A nanobody against malate dehydrogenase, swap by swap

The surface this nanobody covers on malate dehydrogenase is a largely nonpolar helix face near the start of the chain, the strands beside it, and a loop near the far end that mixes leucines with polar side chains. Every structure and outcome here is a computed prediction, and none is a laboratory measurement.

Target sequence: MKVAVLGAAGGIGQALALLLKTQLPSGSELSLYDIAPVTPGVAVDLSHIPTAVKIKGFSGEDATPALEGADVVLISAGVARKPGMDRSDLFNVNAGIVKNLVQQVAKTCPKACIGISLTRLTPQLRLLLKC

Starting binder: EVQLQASGGGLVQAGGSLRLSCAASGSGFMLLSDAWYRQSPGKERELVAKSLLGRTSYADSVKGRFTISNDAAKNTVDLQMNSLKPEDTAVYYCNAHVIYDDDDNTPLQEVWGQGTQVTVSS

Predicted structure:
Amino acid sequence: MKVAVLGAAGGIGQALALLLKTQLPSGSELSLYDIAPVTPGVAVDLSHIPTAVKIKGFSGEDATPALEGADVVLISAGVARKPGMDRSDLFNVNAGIVKNLVQQVAKTCPKACIGISLTRLTPQLRLLLKC
Amino acid sequence: EVQLQASGGGLVQAGGSLRLSCAASGSGFMLLSDAWYRQSPGKERELVAKSLLGRTSYADSVKGRFTISNDAAKNTVDLQMNSLKPEDTAVYYCNAHVIYDDDDNTPLQEVWGQGTQVTVSS
């Protein structure tokens, strides 16, 4: 199966990528995407783990290359709290980012299951997976 | 810190059913994967059932008889065990991988519950 992680350069995204690199079935593909240019480097670091999971990293404004053919898409994107930013400001910014990414997923791989990390939107929740 | 509490073990006749439950307590965490393991005396702990990204897998010895499920509202992971056999007698342990919601530090951690004894009499 193919899994894409959007927001993969963040702390949550890197932990998800590590878990998936080690626990996905043999022959699975793992795509890492983030706007951050370090994202291909995250994929290279994880590629050294000796599992039969293929991993690639993508960066830039367009998630489409990472999303192509994905069966599951996990979104862990968002911005950290900055000085002077209250909780409602953080929610609004992060909700806008997540909405944009969900729209890209719906366009590129409409049959994929979508999992959203609610940690950047709420204090604590499980990964919400909808197929 | 997240803690896992396993329950639902007991004594049951062969062919019977039991439902194990594993409750996660604590705050500031997200559960990423869930599993049930078992260990019989004199044997190594073995994976029984695993759930990852809504997909489940099972040991061959329990396939078709056991079902792993979770309830996000209750923060629980259950193992429904049907058509129990004496060879299913073991201590059952729940396991999860979690991420703590700490501003810039989200370490991946593995957490184990205490065991619950399942005994299947013939």

Numbering runs sequentially along each chain, with no antibody scheme. At the start, the binder's CDR1 lies across the target's helix and the loop around Arg126, CDR2 meets target Val3, Leu20 and Leu74, and CDR3 follows the helix from target Gly11 to Leu19. Each mutant is made from the best design so far, called the parent sequence, and compared with it. Swaps always refer to binder residues.

Computed for Ile99Val: essentially unaltered binding to the target. This CDR3 isoleucine rests against target Ile12 and Ala15, and valine, one carbon shorter, reaches the same residues. The extra carbon seems to add little here. The parent sequence stays.

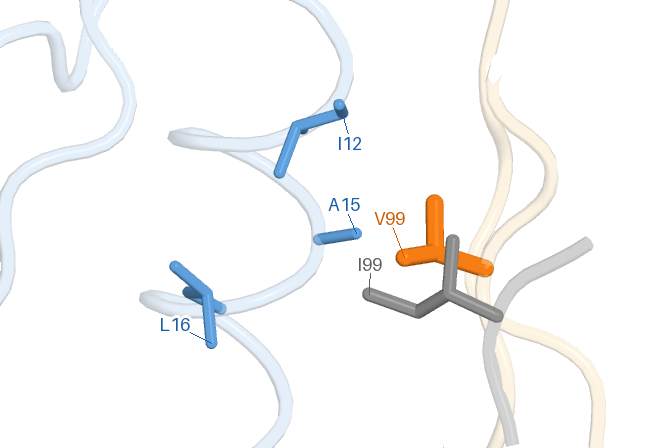
Ile99Val beside target Ile12, Ala15 and Leu16, with the old side chain in gray, the new one in orange and the target's residues in blue. Here and below, any dashes link polar atoms that lie close in one sampled model; the discussion ignores those that don't recur across predictions.

Ile99Trp, compared with the parent sequence, is predicted to reduce affinity sharply. The contacts with target Ile12 and Ala15 give way to a complex that cannot be placed reliably. An indole ring is probably too bulky for a position so close to the helix. The swap is dropped.

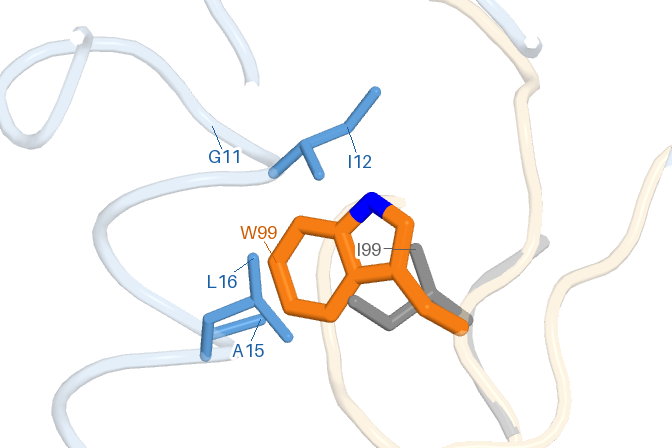
Ile99Trp laid onto the earlier design's pose, near target Gly11, Ile12, Ala15 and Leu16.

Binding under Leu31Ser and Leu53Trp is predicted to be severely impaired. In the parent sequence, Leu31 of CDR1 leans on target Arg126, and Leu53 of CDR2 sits among target Val3, Leu20 and Leu74. The mutant has no dependable binding mode. Serine gives up nonpolar surface and tryptophan may crowd its site, so either could be responsible. Neither is kept.

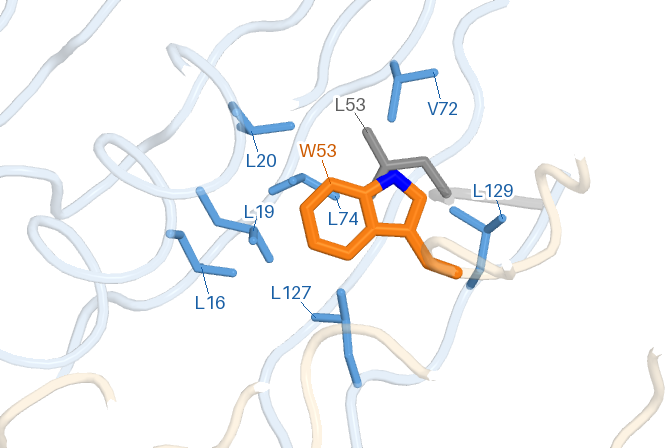
Leu53Trp among target residues including Leu20, Val72 and Leu74.

Computed for Phe29Leu with Asp101Pro: much weaker binding. Phe29 in CDR1 touches target Gln124 and Asp101 in CDR3 touches target Thr119, but after the swaps the binder's position is uncertain. Leucine offers less surface than the ring, while proline removes a charge and constrains the backbone. Their effects cannot be separated, and both are discarded.

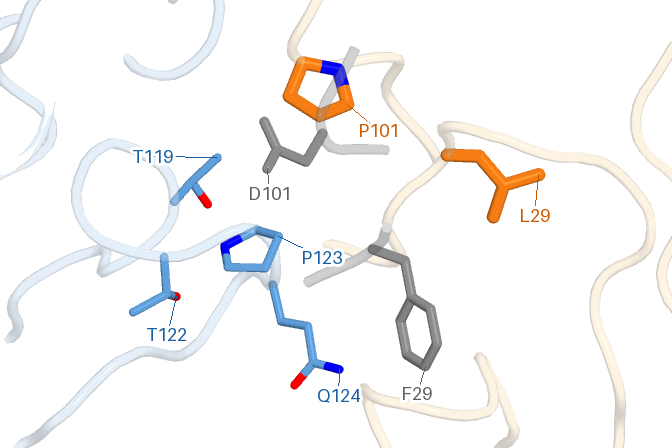
Asp101Pro and Phe29Leu with target Thr119, Thr122, Pro123 and Gln124.

The CDR3 pair Asp101Ser and Leu108Ile is predicted to reduce affinity greatly relative to the parent sequence. Asp101 lies against target Thr119, and Leu108 covers target Leu18 and Leu19. No trustworthy arrangement emerges for the mutant. The lost carboxylate may matter, or isoleucine's earlier branch may fit the helix poorly. The parent sequence is unchanged.

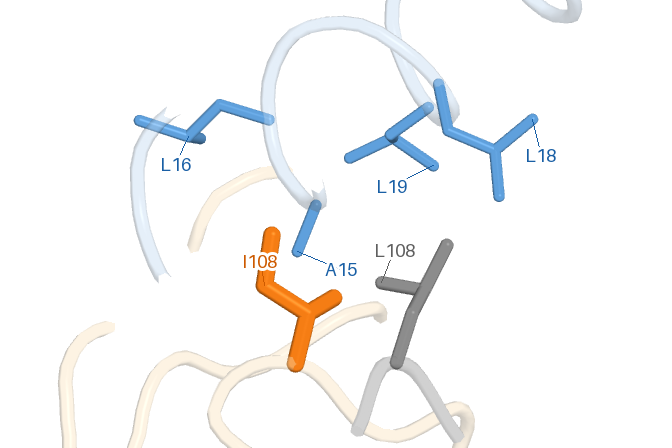
Leu108Ile next to target Ala15, Leu16, Leu18 and Leu19.

Binding under Phe29Tyr, Met30Phe and Thr106Glu is modelled as impaired. Before the swaps, Phe29 meets target Gln124, Met30 nestles among target Ser117, Arg126 and Leu127, and Thr106 in CDR3 hydrogen bonds to the backbone of target Gly11 and Ile12. Afterwards the docking is unresolved. A rigid ring may not follow methionine's path, and glutamate is a poor substitute for a hydroxyl, though no swap is tested alone. All are set aside.

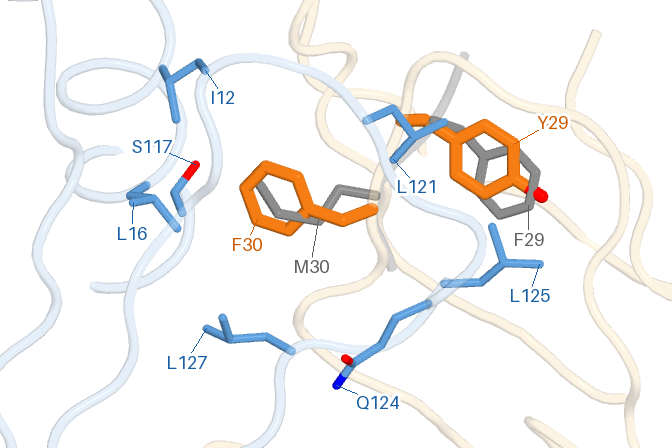
Met30Phe and Phe29Tyr near target residues including Ser117, Gln124, Leu125 and Leu127.

Computed for Gly26Tyr: binding about the same. This CDR1 glycine only grazes target Gln124, and the tyrosine finds no lasting partner. The contacts of binder Leu31 and Asp34 with target Arg126 also disappear, so the contacts do not explain the level outcome. The parent sequence stays.

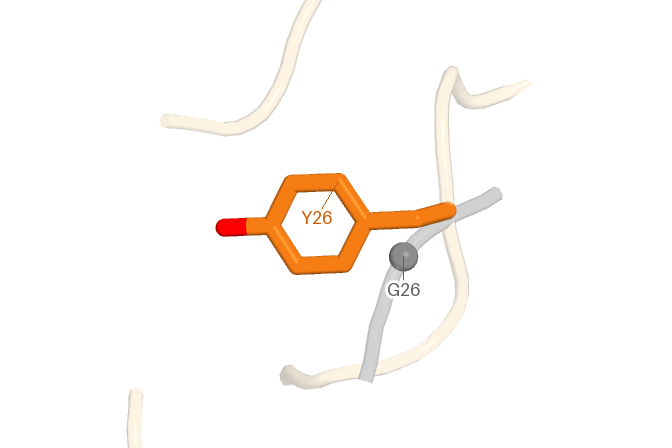
Gly26Tyr, with no target residue close enough to be drawn.

Leu31Ile with Asp34Glu, compared with the parent sequence, is predicted to enhance affinity. Ile31 keeps leucine's contact with target Arg126 and adds backbone hydrogen bonds to the backbone of target Leu125 and Leu127. Glu34, also in CDR1, keeps the salt bridge to Arg126 and now lies against that residue too. Isoleucine favors an extended backbone and glutamate reaches farther, so either may help seat the loop. Elsewhere, binder Leu52 gains target Leu24, His97 hydrogen bonds to target Gln23, and Asp101 reaches target Arg120. This mutant becomes the parent sequence.

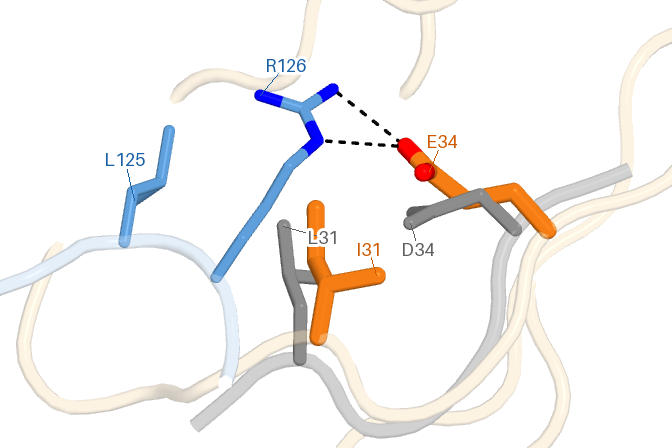
Leu31Ile and Asp34Glu with target Leu125 and Arg126.

Binding under Ile31Arg is predicted to be impaired. The backbone pairing with target Leu125 and Leu127 vanishes, and the arginine makes no sustained contact. Binder Glu34 also loses its salt bridge to target Arg126, and Met30 leaves target Ser117. A positive charge beside Arg126 plausibly pushes the loops apart. Ile31 is retained.

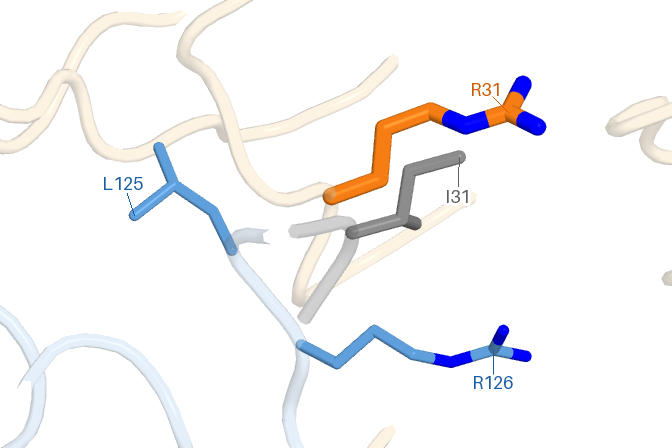
Ile31Arg beside target Leu125 and Arg126.

Computed for Ile31Thr, Gly54Val and Asp101Asn: far weaker binding, with no reliable placement. In the parent sequence, Ile31 pairs with the target's backbone, Gly54 in CDR2 brushes target Leu129, and Asp101 hydrogen bonds to target Thr119 and forms a salt bridge with Arg120. Threonine is more polar than isoleucine, valine restricts a flexible position, and asparagine cannot form that salt bridge. Any could contribute, and none is carried forward.

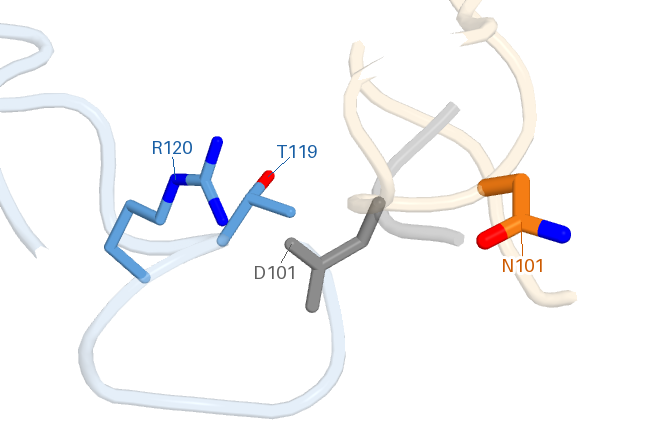
Asp101Asn with target Thr119 and Arg120.

Glu34Ser, set against the parent sequence, is predicted to reduce affinity drastically. Glutamate lies along target Arg126 and pairs with its charge, whereas the serine mutant finds no settled position. Since this swap stands alone, it is good evidence that the acid matters, presumably because serine has neither the reach nor the charge. Glu34 stays.

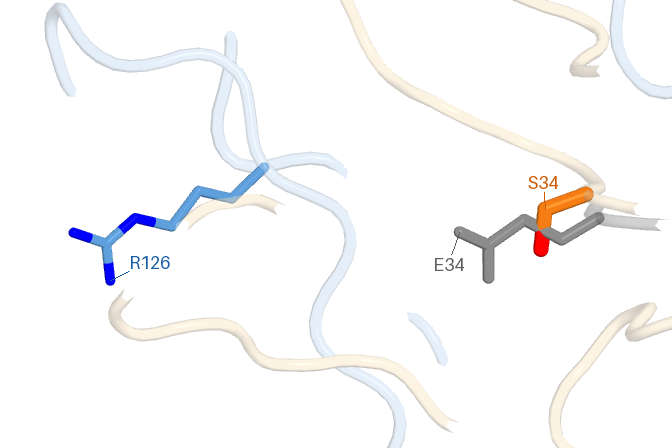
Glu34Ser facing target Arg126.

Binding under Leu52Trp is expected to be badly impaired. This CDR2 leucine fits against target Leu20, Gln23 and Leu24 at the end of the helix, and with tryptophan the complex is no longer well defined. The site likely lacks room for so broad a ring. The swap is dropped.

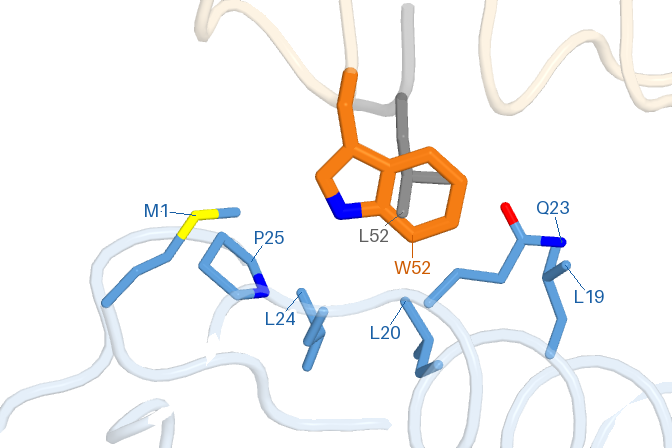
Leu52Trp near target residues including Leu20, Gln23 and Leu24.

Computed for Phe29Met, Ser33Leu and Leu53Phe: much weaker binding. Position 29 trades its hold on target Leu125 for a glancing touch on Arg126. Leu33 in CDR1 presses on target Gln23, which serine only skims. Phe53 keeps leucine's partners and adds target Met1, Leu24 and Val72. However, binder Ile31 loses its backbone bond to target Leu127, Leu52 leaves target Leu20, and His97 loses its bond to Gln23, which binder Lys50 now makes. The added bulk may shift the binder off better contacts. The parent sequence stays.

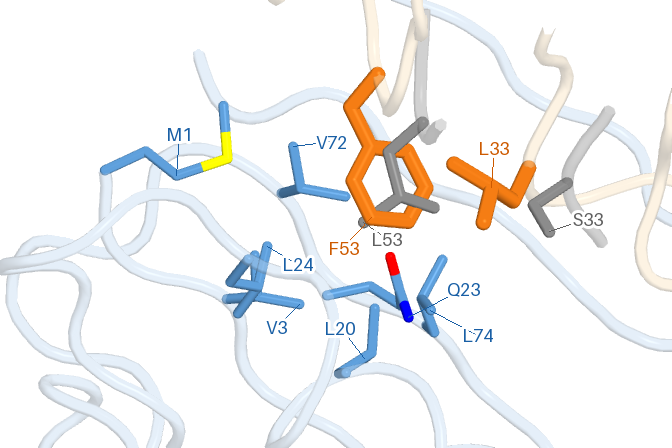
Leu53Phe and Ser33Leu with target residues including Val3, Leu20, Gln23 and Leu74.

Lys50Arg, Asp103Glu and Thr106Asn together are predicted to enhance affinity over the parent sequence. In CDR2, Lys50 bonds to the backbone of target Gln23, while Arg50 both hydrogen bonds to that residue and rests against it. In CDR3, Asp103 and Thr106 have no persistent partners in this parent, but Glu103 just reaches target Arg81 and Arg120, and Asn106 settles on target Gly11 and Ile12. Binder Ser33 also engages target Leu19 and Gln23, and Ile31 closes on target Leu125. Slightly longer polar side chains may bridge gaps at the rim, though the credit cannot be divided. This is the new parent sequence.

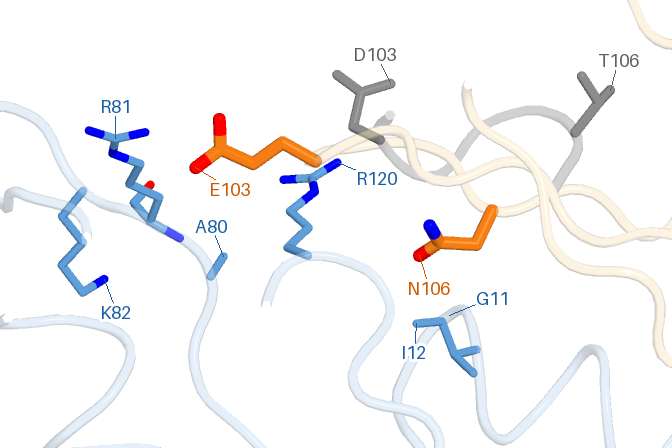
Thr106Asn and Asp103Glu, with the old binder laid onto the new pose, near target residues including Gly11, Ile12, Arg81 and Arg120.

Binding under Leu53Tyr is predicted to be strongly impaired. Leucine occupies the hollow formed by target Val3, Leu20 and Leu74, and tyrosine leaves the docking in doubt. Tryptophan and phenylalanine here also belong to poor mutants, but this swap is isolated. Ring size is the likely common problem, perhaps worsened by a hydroxyl in nonpolar surroundings. Leu53 stays.

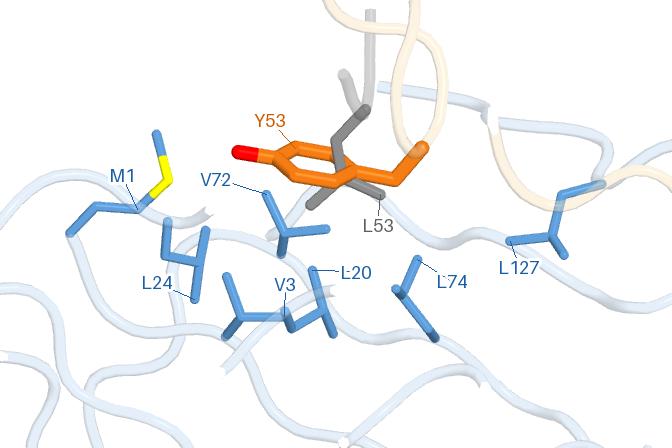
Leu53Tyr among target residues including Val3, Leu20, Val72 and Leu74.

Computed for Ile99Val, now on the current parent sequence: tighter binding. Valine again keeps isoleucine's contacts with target Ile12 and Ala15, while binder Met30 gains target Gln124 and Ser33 loses target Leu19. These small shifts do not clearly explain the gain. The same swap is neutral in the starting design, so its value appears to depend on the surrounding sequence. It is carried forward.

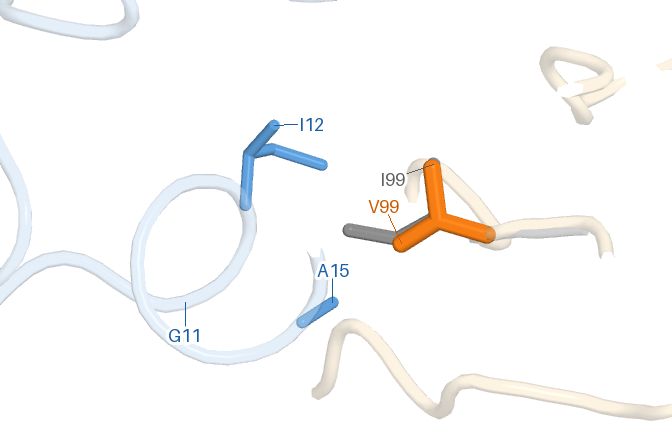
Ile99Val against target Gly11, Ile12 and Ala15.

Phe29Tyr, Leu32Trp and Val99Met, compared with the parent sequence, are predicted to reduce affinity. Tyr29 stays on target Leu125. Trp32 in CDR1 keeps target Leu16 but leaves Leu19 for Leu74, Ser117 and Leu127. Met99 keeps target Ile12 and exchanges Ala15 for Leu16 and Thr119. Meanwhile binder Met30 loses target Gln124, Ile31 no longer presses on Leu125, and framework Asn70 merely touches Arg126 instead of hydrogen bonding to it. The larger side chains may wedge CDR1 away from the target loop. The swaps are dropped.

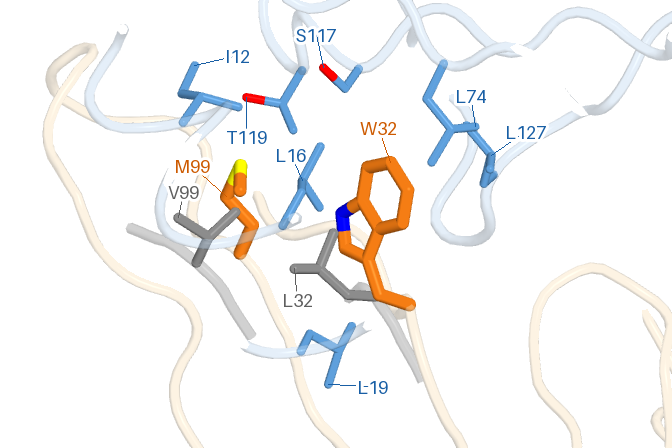
Leu32Trp and Val99Met with target residues including Ile12, Leu16, Leu19 and Leu127.

Binding under Leu32Val, Glu34Leu and Tyr100Arg is modelled as heavily impaired, and the binder cannot be placed with any certainty. In the parent sequence, Leu32 covers target Leu16 and Leu19, Glu34 pairs with target Arg126, and Tyr100 in CDR3 skims target Ile12. Losing the acid is a likely cause, given the serine result, though a shorter side chain at 32 or a new charge at 100 may add to it. The parent sequence stays.

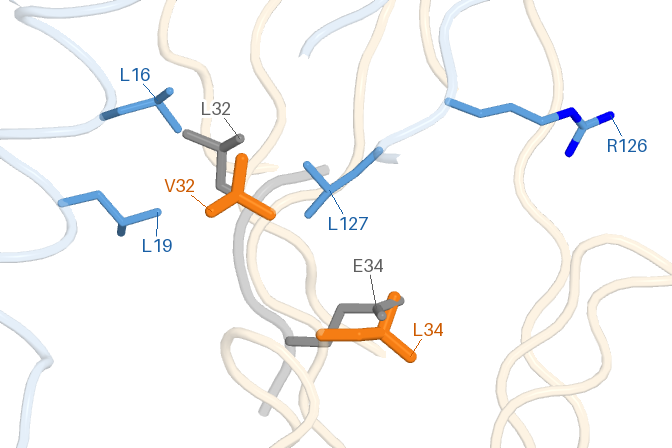
Leu32Val and Glu34Leu with target Leu16, Leu19, Arg126 and Leu127.

The best design carries Leu31Ile, Asp34Glu, Lys50Arg, Ile99Val, Asp103Glu and Thr106Asn. It is predicted to bind far better than the starting binder, and its modelled interface is well defined.

Final binder: EVQLQASGGGLVQAGGSLRLSCAASGSGFMILSEAWYRQSPGKERELVARSLLGRTSYADSVKGRFTISNDAAKNTVDLQMNSLKPEDTAVYYCNAHVVYDDEDNNPLQEVWGQGTQVTVSS

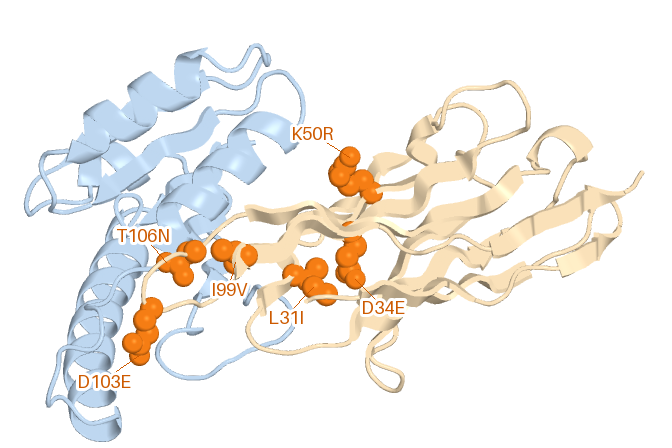
The whole final complex, with the target in pale blue, the binder in pale orange and the side chains that differ from the start as orange spheres.

On the target's nonpolar face, the predictions favor aliphatic side chains of modest size: binder Leu32 and Leu108 over target Leu16, Leu18 and Leu19, Leu52 and Leu53 around target Leu20, and Val99 on target Ile12 and Ala15. At the loop around target Arg126, they favor an acid at binder position 34 and a nonpolar residue at 31, with Glu34 and Ile31 the best pair tried, flanked by Phe29 and Met30 and supported by hydrogen bonds from framework Asn70 and Asn75. Polar residues suit the rim, with binder Ser33, Arg50 and His97 around target Gln23 and Asn106 by target Gly11. Binder Asp101, on target Thr119, seems worth keeping, although it is never changed alone. The predictions disfavor large rings at 52, 53 and 99, a positive charge at 31, and loss of the acid at 34. Bulk that touches more of the target does not help in these mutants, where it comes with lost contacts along CDR1.